# Changing a minibinder against a GIY-YIG domain protein

The target, a GIY-YIG domain-containing protein from Bacteroidales: MKFNTIDDLKASGFEGFIPVAQLQTDSTAIPRTAGVYMVVYTGENIPEFLPCGTGGFFKGKDPNVSITELETNWVKNTCVVYIGKAGTTLRKRLNQYLKFGNRQNIGHWGGRYIWQIKNSGNLLLCWKPTPDEDPETVETALIARFKEQRGGHRPFANLKD

The starting binder, 63 residues long: QHMTPEDRAFEFLENHGIDDLVDRIYRETGIGASDDDDSDAEDAALQRELDAEFDRAYDEANR

This is the structural model for those sequences.
């Protein structure tokens, strides 16, 4: 699987590609199934980062990090900025992500760097149901493939391990 | 330069995967069984479970 373009992601079975801002208003396009999801950035260059984004304060912790850290962590030559999974349903988990990204103190700390991207509402969400596979296994394989193609780097907002 | 005890607990949770923790909480407690995709009560219940997991991680990371 390639991670360069939206067409690469579609070829691998990812669907949706709906702006964050639209889904924050109406998330009903997101399936009620277990699966994996990605956050997609469509710009050609590194985005402008905000010193204070729109992420919530989980357990009172400020989600924001320095612009230097964000710039250092940016991964070039890919549209994929975050990979996640949902063991219950994509719609439930992504609703939590969208609430966290709209200043709610919700437990979706993973992927928080995207909320410091200027105009993060223009980022796209896409998803792939995994009815016959464990979402954790699929997510792990996707991150491993991404790292193989990007010199060992995880997606921009994946801070795991 | 030194991390706070809270920062160490957050690092511990991040290293163990918060999405995996959320999935385990849903599985063990049944909180995610509802067909309500956007429930303030469910979000509050999840938050209480995550607070408990944070407290355990805090103790572990700062032993």
């Amino acid at each position: 699987m390639k991670f360069n373009t939206i067409d690469d992601l579609k070829a691998s079975g990812f669907e949706g590609f709906i702006p964050v801002a639209q889904l924050q208003t109406d998330s009903t396009a997101i399936p009620r199934t277990a699966g994996v999801y990605m956050v997609v950035y469509t710009g050609e260059n590194i985005p402008e980062f905000l010193p204070c984004g729109t992420g919530g304060f989980f357990k009172g912790k400020d989600p924001n990090v320095s612009i230097t850290e964000l710039e250092t962590n940016w991964v070039k030559n890919t549209c994929v900025v975050y990979i996640g999974k949902a063991g219950t349903t994509l719609r439930k988990r992504l609703n939590q992500y969208l609430k966290f990204g709209n200043r709610q103190n919700i437990g979706h700390w993973g992927g928080r760097y995207i909320w410091q991207i200027k105009n993060s509402g223009n980022l796209l969400l896409c998803w792939k149901p995994t009815p016959d596979e464990d979402p954790e296994t699929v997510e792990t394989a996707l991150i491993a493939r991404f790292k193989e193609q990007r010199g060992g780097h995880r997606p921009f907002a994946n801070l795991k391990d | 330069q030194h991390m706070t005890p809270e920062d160490r607990a957050f690092e511990f949770l991040e290293n163990h995967g918060i999405d995996d923790l959320v999935d385990r909480i849903y599985r063990e407690t049944g909180i995610g069984a509802s067909d309500d995709d956007d429930s303030d009560a469910e979000d509050a219940a999840l938050q209480r479970e995550l607070d408990a997991e944070f407290d355990r991680a805090y103790d572990e990371a700062n032993r």

The target site is rich in positive charge. Helices supply Arg91, Lys92, Arg93, Gln96, Lys99 and Arg112, strands supply Tyr37 and Lys85, and loops add Arg32, Phe58, Lys59, Lys61 and Ile106 through Gly110.

Every structure and effect here comes from a computed assessment of the interface, not a measurement. Each candidate changes the running best, initially the starting binder, which has no reliably predicted position on the target.

## p.Tyr26Leu + p.Asp37Phe + p.Asp43Glu

Q: Is this candidate predicted to retain less affinity than the running best?

A: No, about the same. Shrinking an aromatic in helix 2, making a loop acid hydrophobic and lengthening an acid in helix 3 leave the binder's position uncertain, so no contacts can be interpreted. The starting design stays.

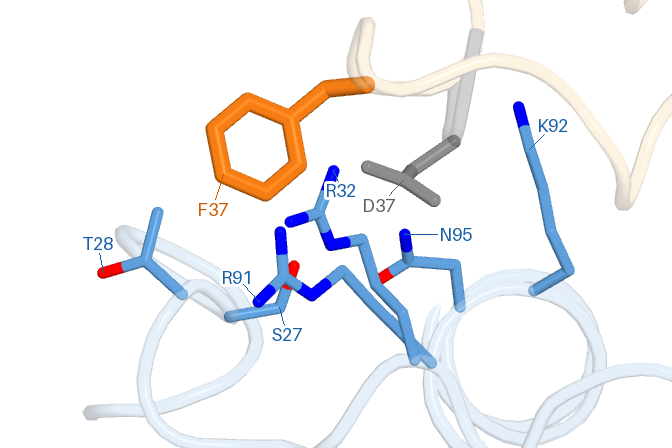
p.Asp37Phe near target Arg32, Arg91 and Asn95, with the old side chain gray, the new orange and target residues blue. Only one of the repeated predictions is pictured each time, with dashes for its possible hydrogen bonds; the discussion ignores those that don't recur across predictions.

## p.Glu14Asp + p.Ile18Thr + p.Asp51Ala

Q: Is this candidate modelled to bind more tightly than the running best?

A: Yes, more tightly, and a defined pose emerges. Asp14 in helix 1 hydrogen-bonds to target Trp109, forms a salt bridge with Arg112 and rests against Leu159. Thr18 in helix 2 lies against target His108 and hydrogen-bonds to the Trp109 and Gly110 backbone, which isoleucine's side chain cannot do. Ala51 in helix 3 grazes target Phe58 and Lys59. All three carry forward, sharing the credit.

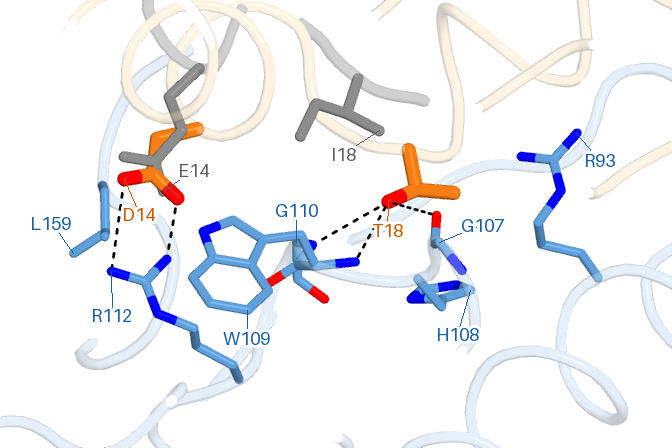
p.Glu14Asp and p.Ile18Thr with target His108, Trp109, Gly110 and Arg112.

## p.Asn15Tyr + p.Asp23Asn + p.Ala33Trp + p.Asp55Gln

Q: What are these changes likely to do to binding?

A: Likely diminish it greatly, and the pose becomes uncertain. In the running best, Asp23 pairs with target Lys85 and Arg93, and Asp55 with Lys59. Neutral amides cannot keep those salt bridges, a plausible cost. Bulky rings also replace Asn15, against target Lys160, and Ala33, near Lys92.

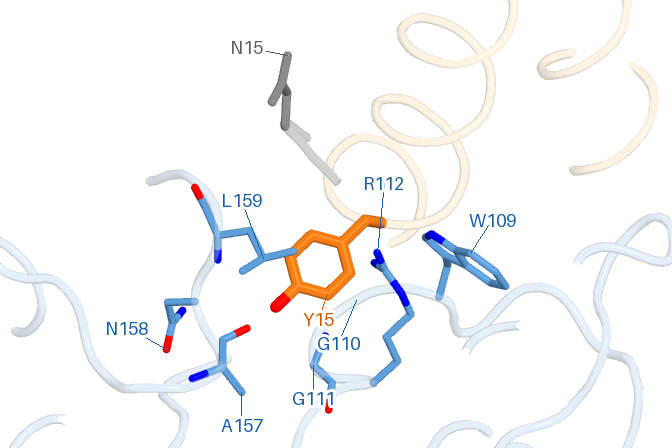
p.Asn15Tyr overlaid on the earlier pose, near target Trp109, Arg112 and Leu159.

## p.Glu11Asn + p.Asp43Asn

Q: If we introduce these changes, should we expect the binder to improve?

A: Yes, improvement is expected, and both carry forward. Asn11 brushes target Asp161, where Glu11 has no steady partner. Asn43 keeps the hydrogen bond to target Gln96 but gives up a salt bridge with Lys99, while binder Asp37 settles against target Arg32. These contacts do not clearly explain the gain.

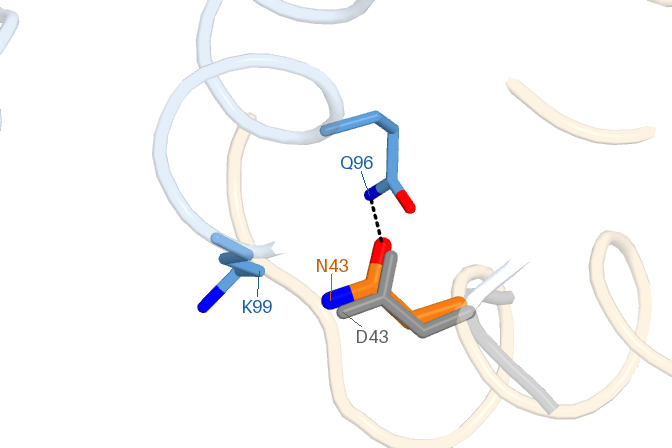
p.Asp43Asn with target Gln96 and Lys99.

## p.Asp20Thr + p.Ala33Ser + p.Phe54His

Q: How would you summarise the predicted consequence for binding?

A: Greatly reduced binding, with no dependable pose. Threonine removes Asp20's charge, which pairs with target Lys85 but also sits near acidic Glu136. Serine adds a hydroxyl near target Lys92, and histidine replaces the phenyl ring lying against Lys59 with a smaller, polar one. This candidate cannot separate their effects.

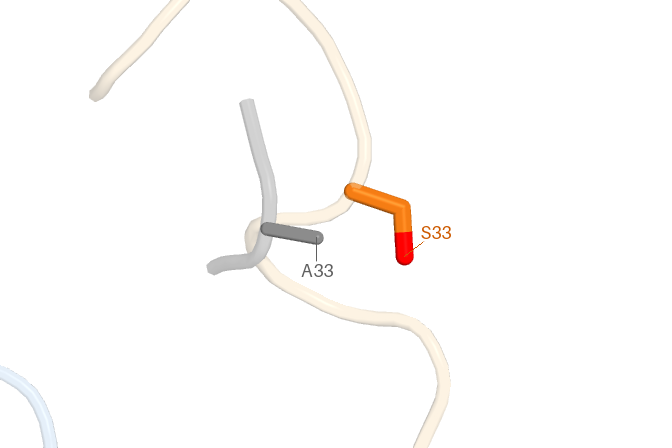
p.Ala33Ser overlaid on the earlier pose, with no target residue close enough to draw.

## p.Asp19Lys + p.Phe54Val

Q: Is this pair predicted to leave less affinity than the running best has?

A: Yes, far less, and the binder's placement becomes unreliable. Asp19 in helix 2 nestles against target Lys85 and Arg93, forming a salt bridge with the latter. Lysine probably brings repulsion there, despite nearby target Glu139. Valine also removes the ring that meets target Lys59.

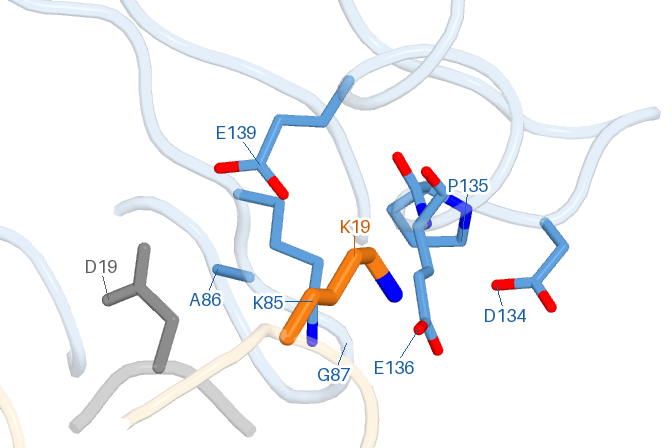
p.Asp19Lys overlaid on the earlier pose, near target Lys85, Glu136 and Glu139.

## p.Asp36Val + p.Gln47Phe

Q: Does the prediction have this candidate binding more tightly?

A: No, far less tightly, without a settled pose. Loop residue Asp36 only skims target Lys92. Gln47 in helix 3 rests on target Ile106 and hydrogen-bonds to Gln96 and the Gly107 backbone. Phenylalanine cannot make those bonds, so it is the more obvious suspect, though valine may contribute.

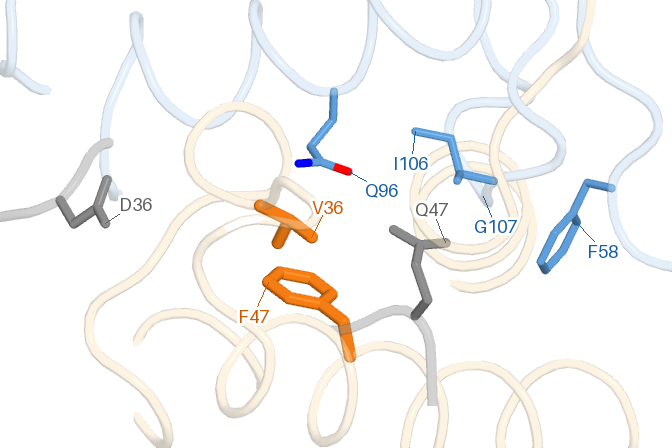
p.Gln47Phe and p.Asp36Val overlaid on the earlier pose, with target Gln96, Ile106 and Gly107.

## p.Asp14Met + p.Ala51Asp

Q: What is this pair likely to do to binding?

A: Likely diminish it. Met14 lies against target Phe58 and Trp109 but loses aspartate's hydrogen bond to Trp109 and salt bridge with Arg112. Asp51, like alanine, makes only glancing contact. Binder Tyr26 gains a hydrogen bond to target Gln96, while Asp19 and Asp23 lose contacts with Arg93. Hydrophobic packing seems a poor exchange for these polar links.

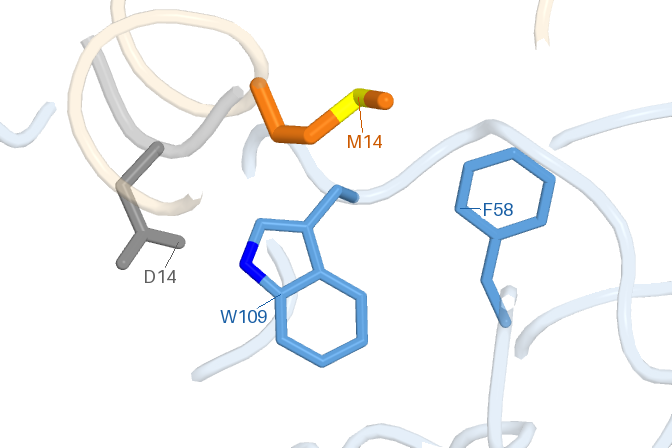
p.Asp14Met with target Phe58 and Trp109, the old binder overlaid on the new pose.

## p.Phe10Tyr + p.Leu13Tyr + p.Asp23Glu + p.Leu46Phe

Q: Should we expect improvement from these changes?

A: No, expect a steep decline and an uncertain pose. Every side chain grows at an existing contact: Phe10 meets target Lys61 and Trp109, Leu13 meets Phe58 and Trp109, and Leu46 meets Gln96. Glu23 keeps its charge but extends an acid already paired with target Lys85 and Arg93. Crowding is a possible explanation.

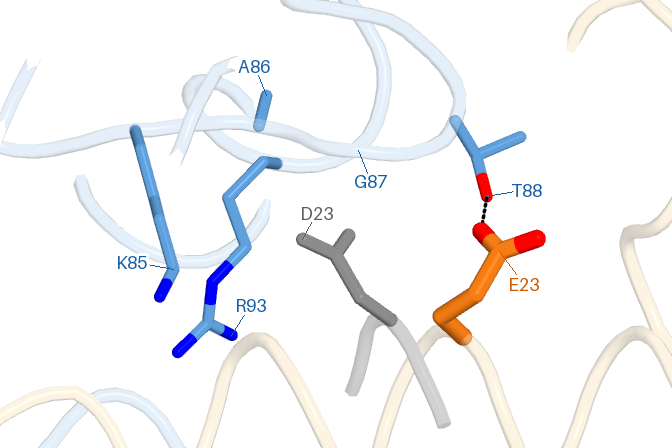
p.Asp23Glu with target Lys85, Gly87 and Arg93.

## p.Phe10Tyr + p.Asn11Asp + p.Asp20Thr

Q: In short, what is the computed effect on binding?

A: Enhanced binding, and all three carry forward. Tyr10 keeps the ring contacts with target Lys61 and Trp109 and adds a hydrogen bond to the Phe58 backbone. Asp11 forms a salt bridge with target Lys160. Thr20 surrenders the salt bridge with target Lys85 but removes a negative charge beside Glu136. Tyr10 and Thr20 each appear in an earlier declining candidate, so a group's result need not apply to every member.

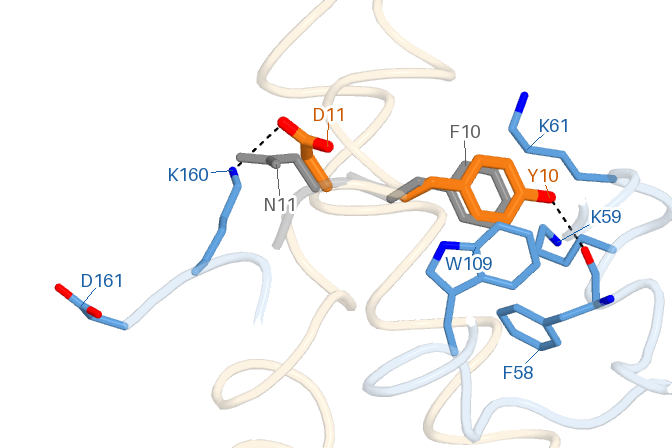
p.Phe10Tyr and p.Asn11Asp with target Phe58, Lys61, Trp109 and Lys160.

## p.Asp36Leu + p.Ala51Val

Q: Is this candidate predicted to retain less affinity?

A: Yes, far less, with no trustworthy pose. Asp36 lies just within reach of target Lys92, and Ala51 of Phe58 and Lys59. Such light contacts do not explain the drop. Lost loop charge or a branched side chain in helix 3 might matter.

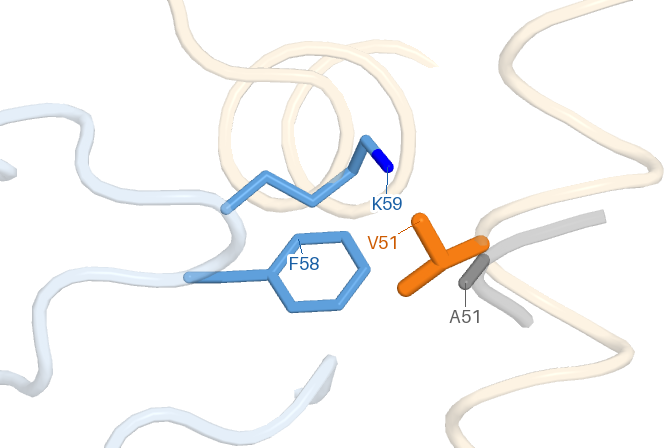
p.Ala51Val overlaid on the earlier pose, beside target Phe58 and Lys59.

## p.Leu13Ile + p.Asn15Arg

Q: Should this pair make the modelled binding tighter?

A: Yes, tighter, and both helix 1 changes carry forward. Ile13 keeps leucine's contact with target Phe58 but not Trp109. Arg15 approaches target Asp161, whereas asparagine rests on Lys160. Binder Tyr10 gains packing against target Phe58 and a hydrogen bond to the Lys59 backbone, while Asp14 leaves Leu159. The benefit may come indirectly, through a better seated Tyr10.

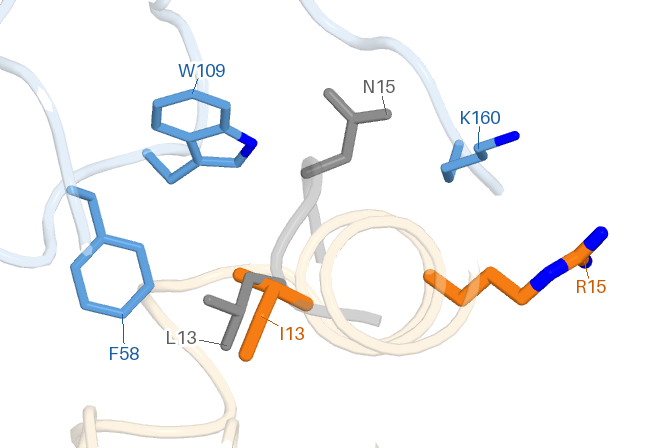
p.Asn15Arg and p.Leu13Ile with target Phe58, Trp109 and Lys160, the old binder overlaid on the new pose.

## p.Ala33Glu + p.Asp38Leu + p.Asn43Ile + p.Leu46His

Q: What are these changes likely to do to binding?

A: Likely diminish it sharply, leaving the pose unresolved. Leucine cannot keep Asp38's salt bridge with target Lys99, nor isoleucine Asn43's hydrogen bond to Gln96. Ala33 and Leu46 touch the target only lightly, so those lost polar partners are the readier explanation.

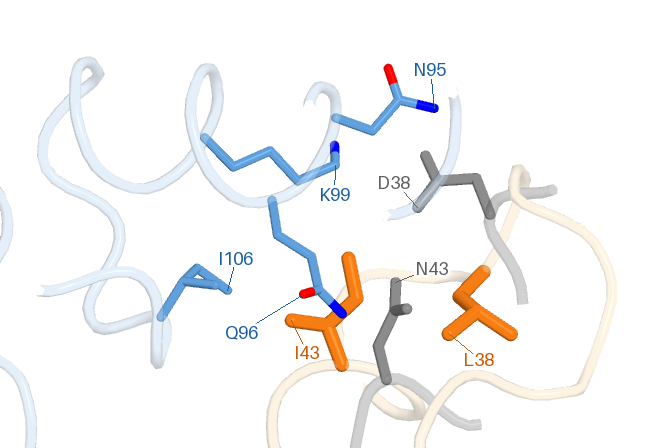
p.Asn43Ile and p.Asp38Leu with target Asn95, Gln96 and Lys99.

## p.Asp7Glu + p.Ala33Ser + p.Phe54His

Q: If we introduce these changes, is improvement expected?

A: No, expect a large decline and no reliable pose. Asp7 has no steady target partner, and Ala33 merely brushes target Lys92. Phe54 lies against target Phe58 and Lys59, a surface that may suit polar histidine poorly. Ser33 again accompanies His54, so their effects remain entangled.

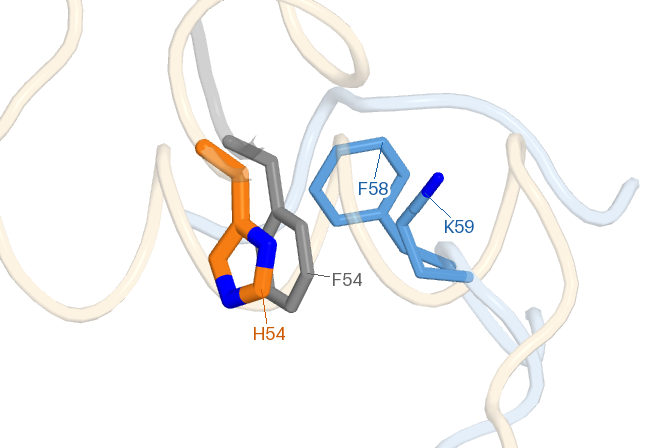
p.Phe54His overlaid on the earlier pose, beside target Phe58 and Lys59.

## p.Asp23Gly + p.Leu46Ile + p.Ala51Ser

Q: How would you sum up the predicted effect on binding?

A: Greatly reduced binding, with the placement in doubt. Glycine removes Asp23's salt bridge with target Lys85 and hydrogen bond to the Gly87 backbone, and may loosen helix 2. The helix 3 changes affect only marginal contacts. Asparagine, glutamate and glycine at position 23 all accompany steep declines, though never alone.

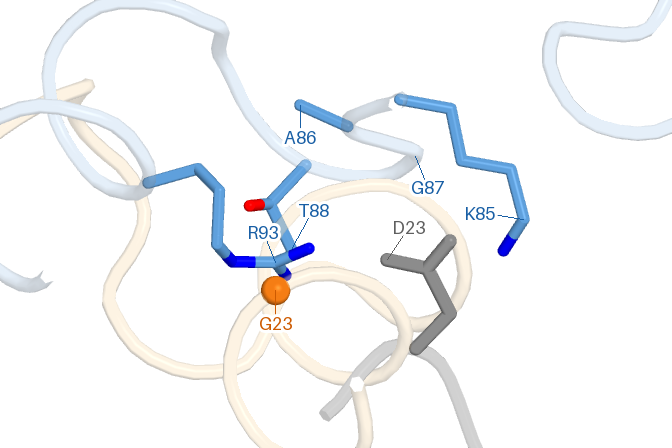
p.Asp23Gly overlaid on the earlier pose, near target Lys85, Gly87 and Arg93.

## p.Arg8Ala + p.His16Val + p.Ala33Ser + p.Glu49Ala

Q: Is this candidate computed to hold less affinity than the running best?

A: No, it holds more, and all four carry forward. Positions 8, 16 and 49 make no steady target contact before or after, and Ser33 grazes target Lys92 as alanine does. Binder Asp19 gains a hydrogen bond to target His108, while Asp23 loses its salt bridge with Lys85. Any cause appears indirect. Serine's acceptance here shifts suspicion for the earlier declines toward His54.

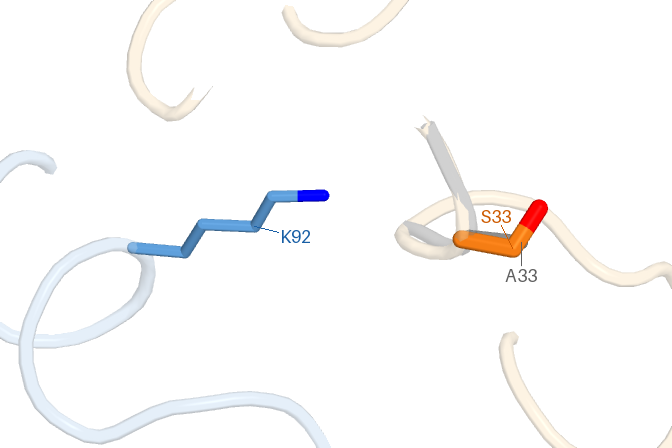
p.Ala33Ser with target Lys92.

## p.Tyr10Leu + p.Thr18Tyr + p.Asp19Gly

Q: Is this candidate predicted to bind more tightly?

A: No, far less tightly. Leu10 still meets target Lys61 and Trp109 but loses tyrosine's hydrogen bonds to the Phe58 and Lys59 backbone. Tyr18 trades threonine's hydrogen bond to target Arg93 for packing. Gly19 loses aspartate's bonds to target Tyr37, His108, Lys85 and Arg93. New salt bridges from binder Asp7 and Asp23 apparently cannot compensate.

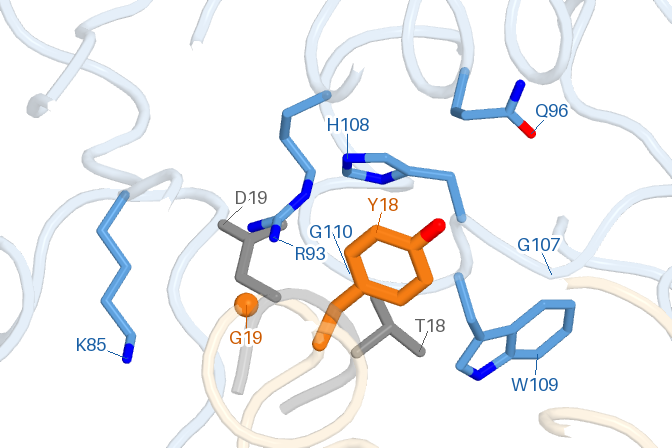
p.Thr18Tyr and p.Asp19Gly with target Lys85, Arg93 and His108.

## p.Ser34Ala + p.Asp37Ser + p.Asp38Glu

Q: What are these loop changes likely to do to binding?

A: Likely diminish it greatly. Binder Asp37 forms salt bridges with target Arg32 and Arg91 and a backbone hydrogen bond to Asn95, and serine keeps none of them. Ala34 loses a backbone hydrogen bond to target Lys92. Glu38 preserves the salt bridge with target Lys99, making the missing charge at position 37 the likelier cause.

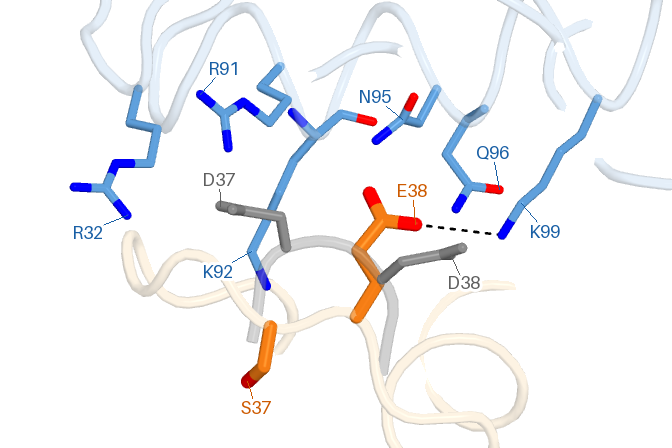
p.Asp37Ser and p.Asp38Glu with target Arg32, Arg91, Asn95 and Lys99.

## p.Asp36Arg + p.Glu42His + p.Phe54Tyr

Q: Should we expect these changes to improve the binder?

A: No, expect a large decline. Arg36 finds no steady partner, and His42 exchanges glutamate's salt bridge with target Lys92 for a hydrogen bond to Gln96. Tyr54 keeps the packing against target Phe58 and Lys59. Binder Asp37 and Asn43 also lose contacts. Shedding negative charge beside this basic surface plausibly unsettles the loop.

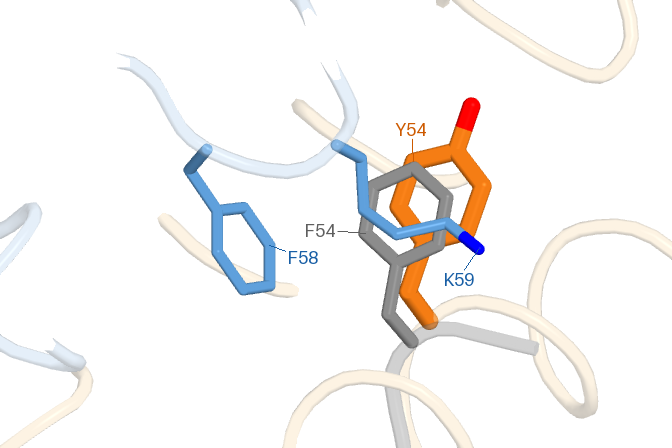
p.Phe54Tyr with target Phe58 and Lys59.

## What the target wants

The best design overall is the candidate that adds p.Arg8Ala + p.His16Val + p.Ala33Ser + p.Glu49Ala to the earlier retained changes. It has a confidently modelled interface and is predicted to bind far better than the start.

Its sequence: QHMTPEDAAYDFIDRVGTDTLVDRIYRETGIGSSDDDDSDAENAALQRALAAEFDRAYDEANR

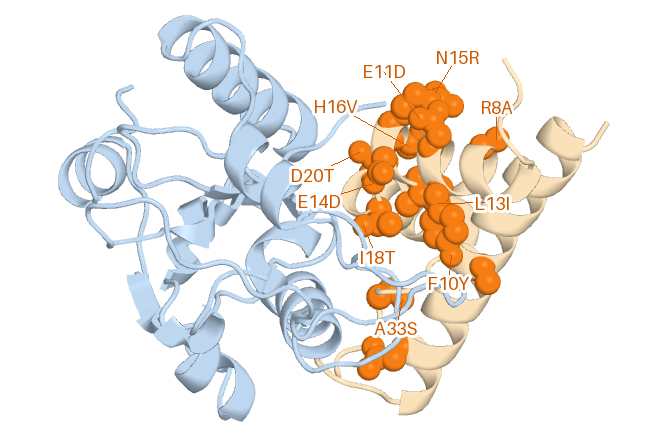
The final complex, with the target pale blue, the binder pale orange and side chains that differ from the start as orange spheres.

The predictions favor acids placed against the target's basic residues: binder Asp14 at Arg112, Asp19 at Arg93, Asp37 at Arg32 and Arg91, Asp38 at Lys99, Glu42 at Lys92 and Asp55 at Lys59. Asp23, bonded to the target's Gly87 backbone, also looks worth keeping.

They favor neutral hydrogen-bonding side chains too: binder Thr18 at target Arg93, Thr20 at Lys85, and Asn43 and Gln47 at Gln96. Around target Phe58, Lys59 and Trp109, they favor hydrophobic packing from binder Ile13 and Phe54, plus Tyr10, whose hydroxyl can reach the target backbone.

They disfavor stripping charge from the binder's loop, replacing its polar anchors with hydrophobic residues or glycine, and putting histidine or valine at position 54. Because changes always come in groups, each preference remains an inference.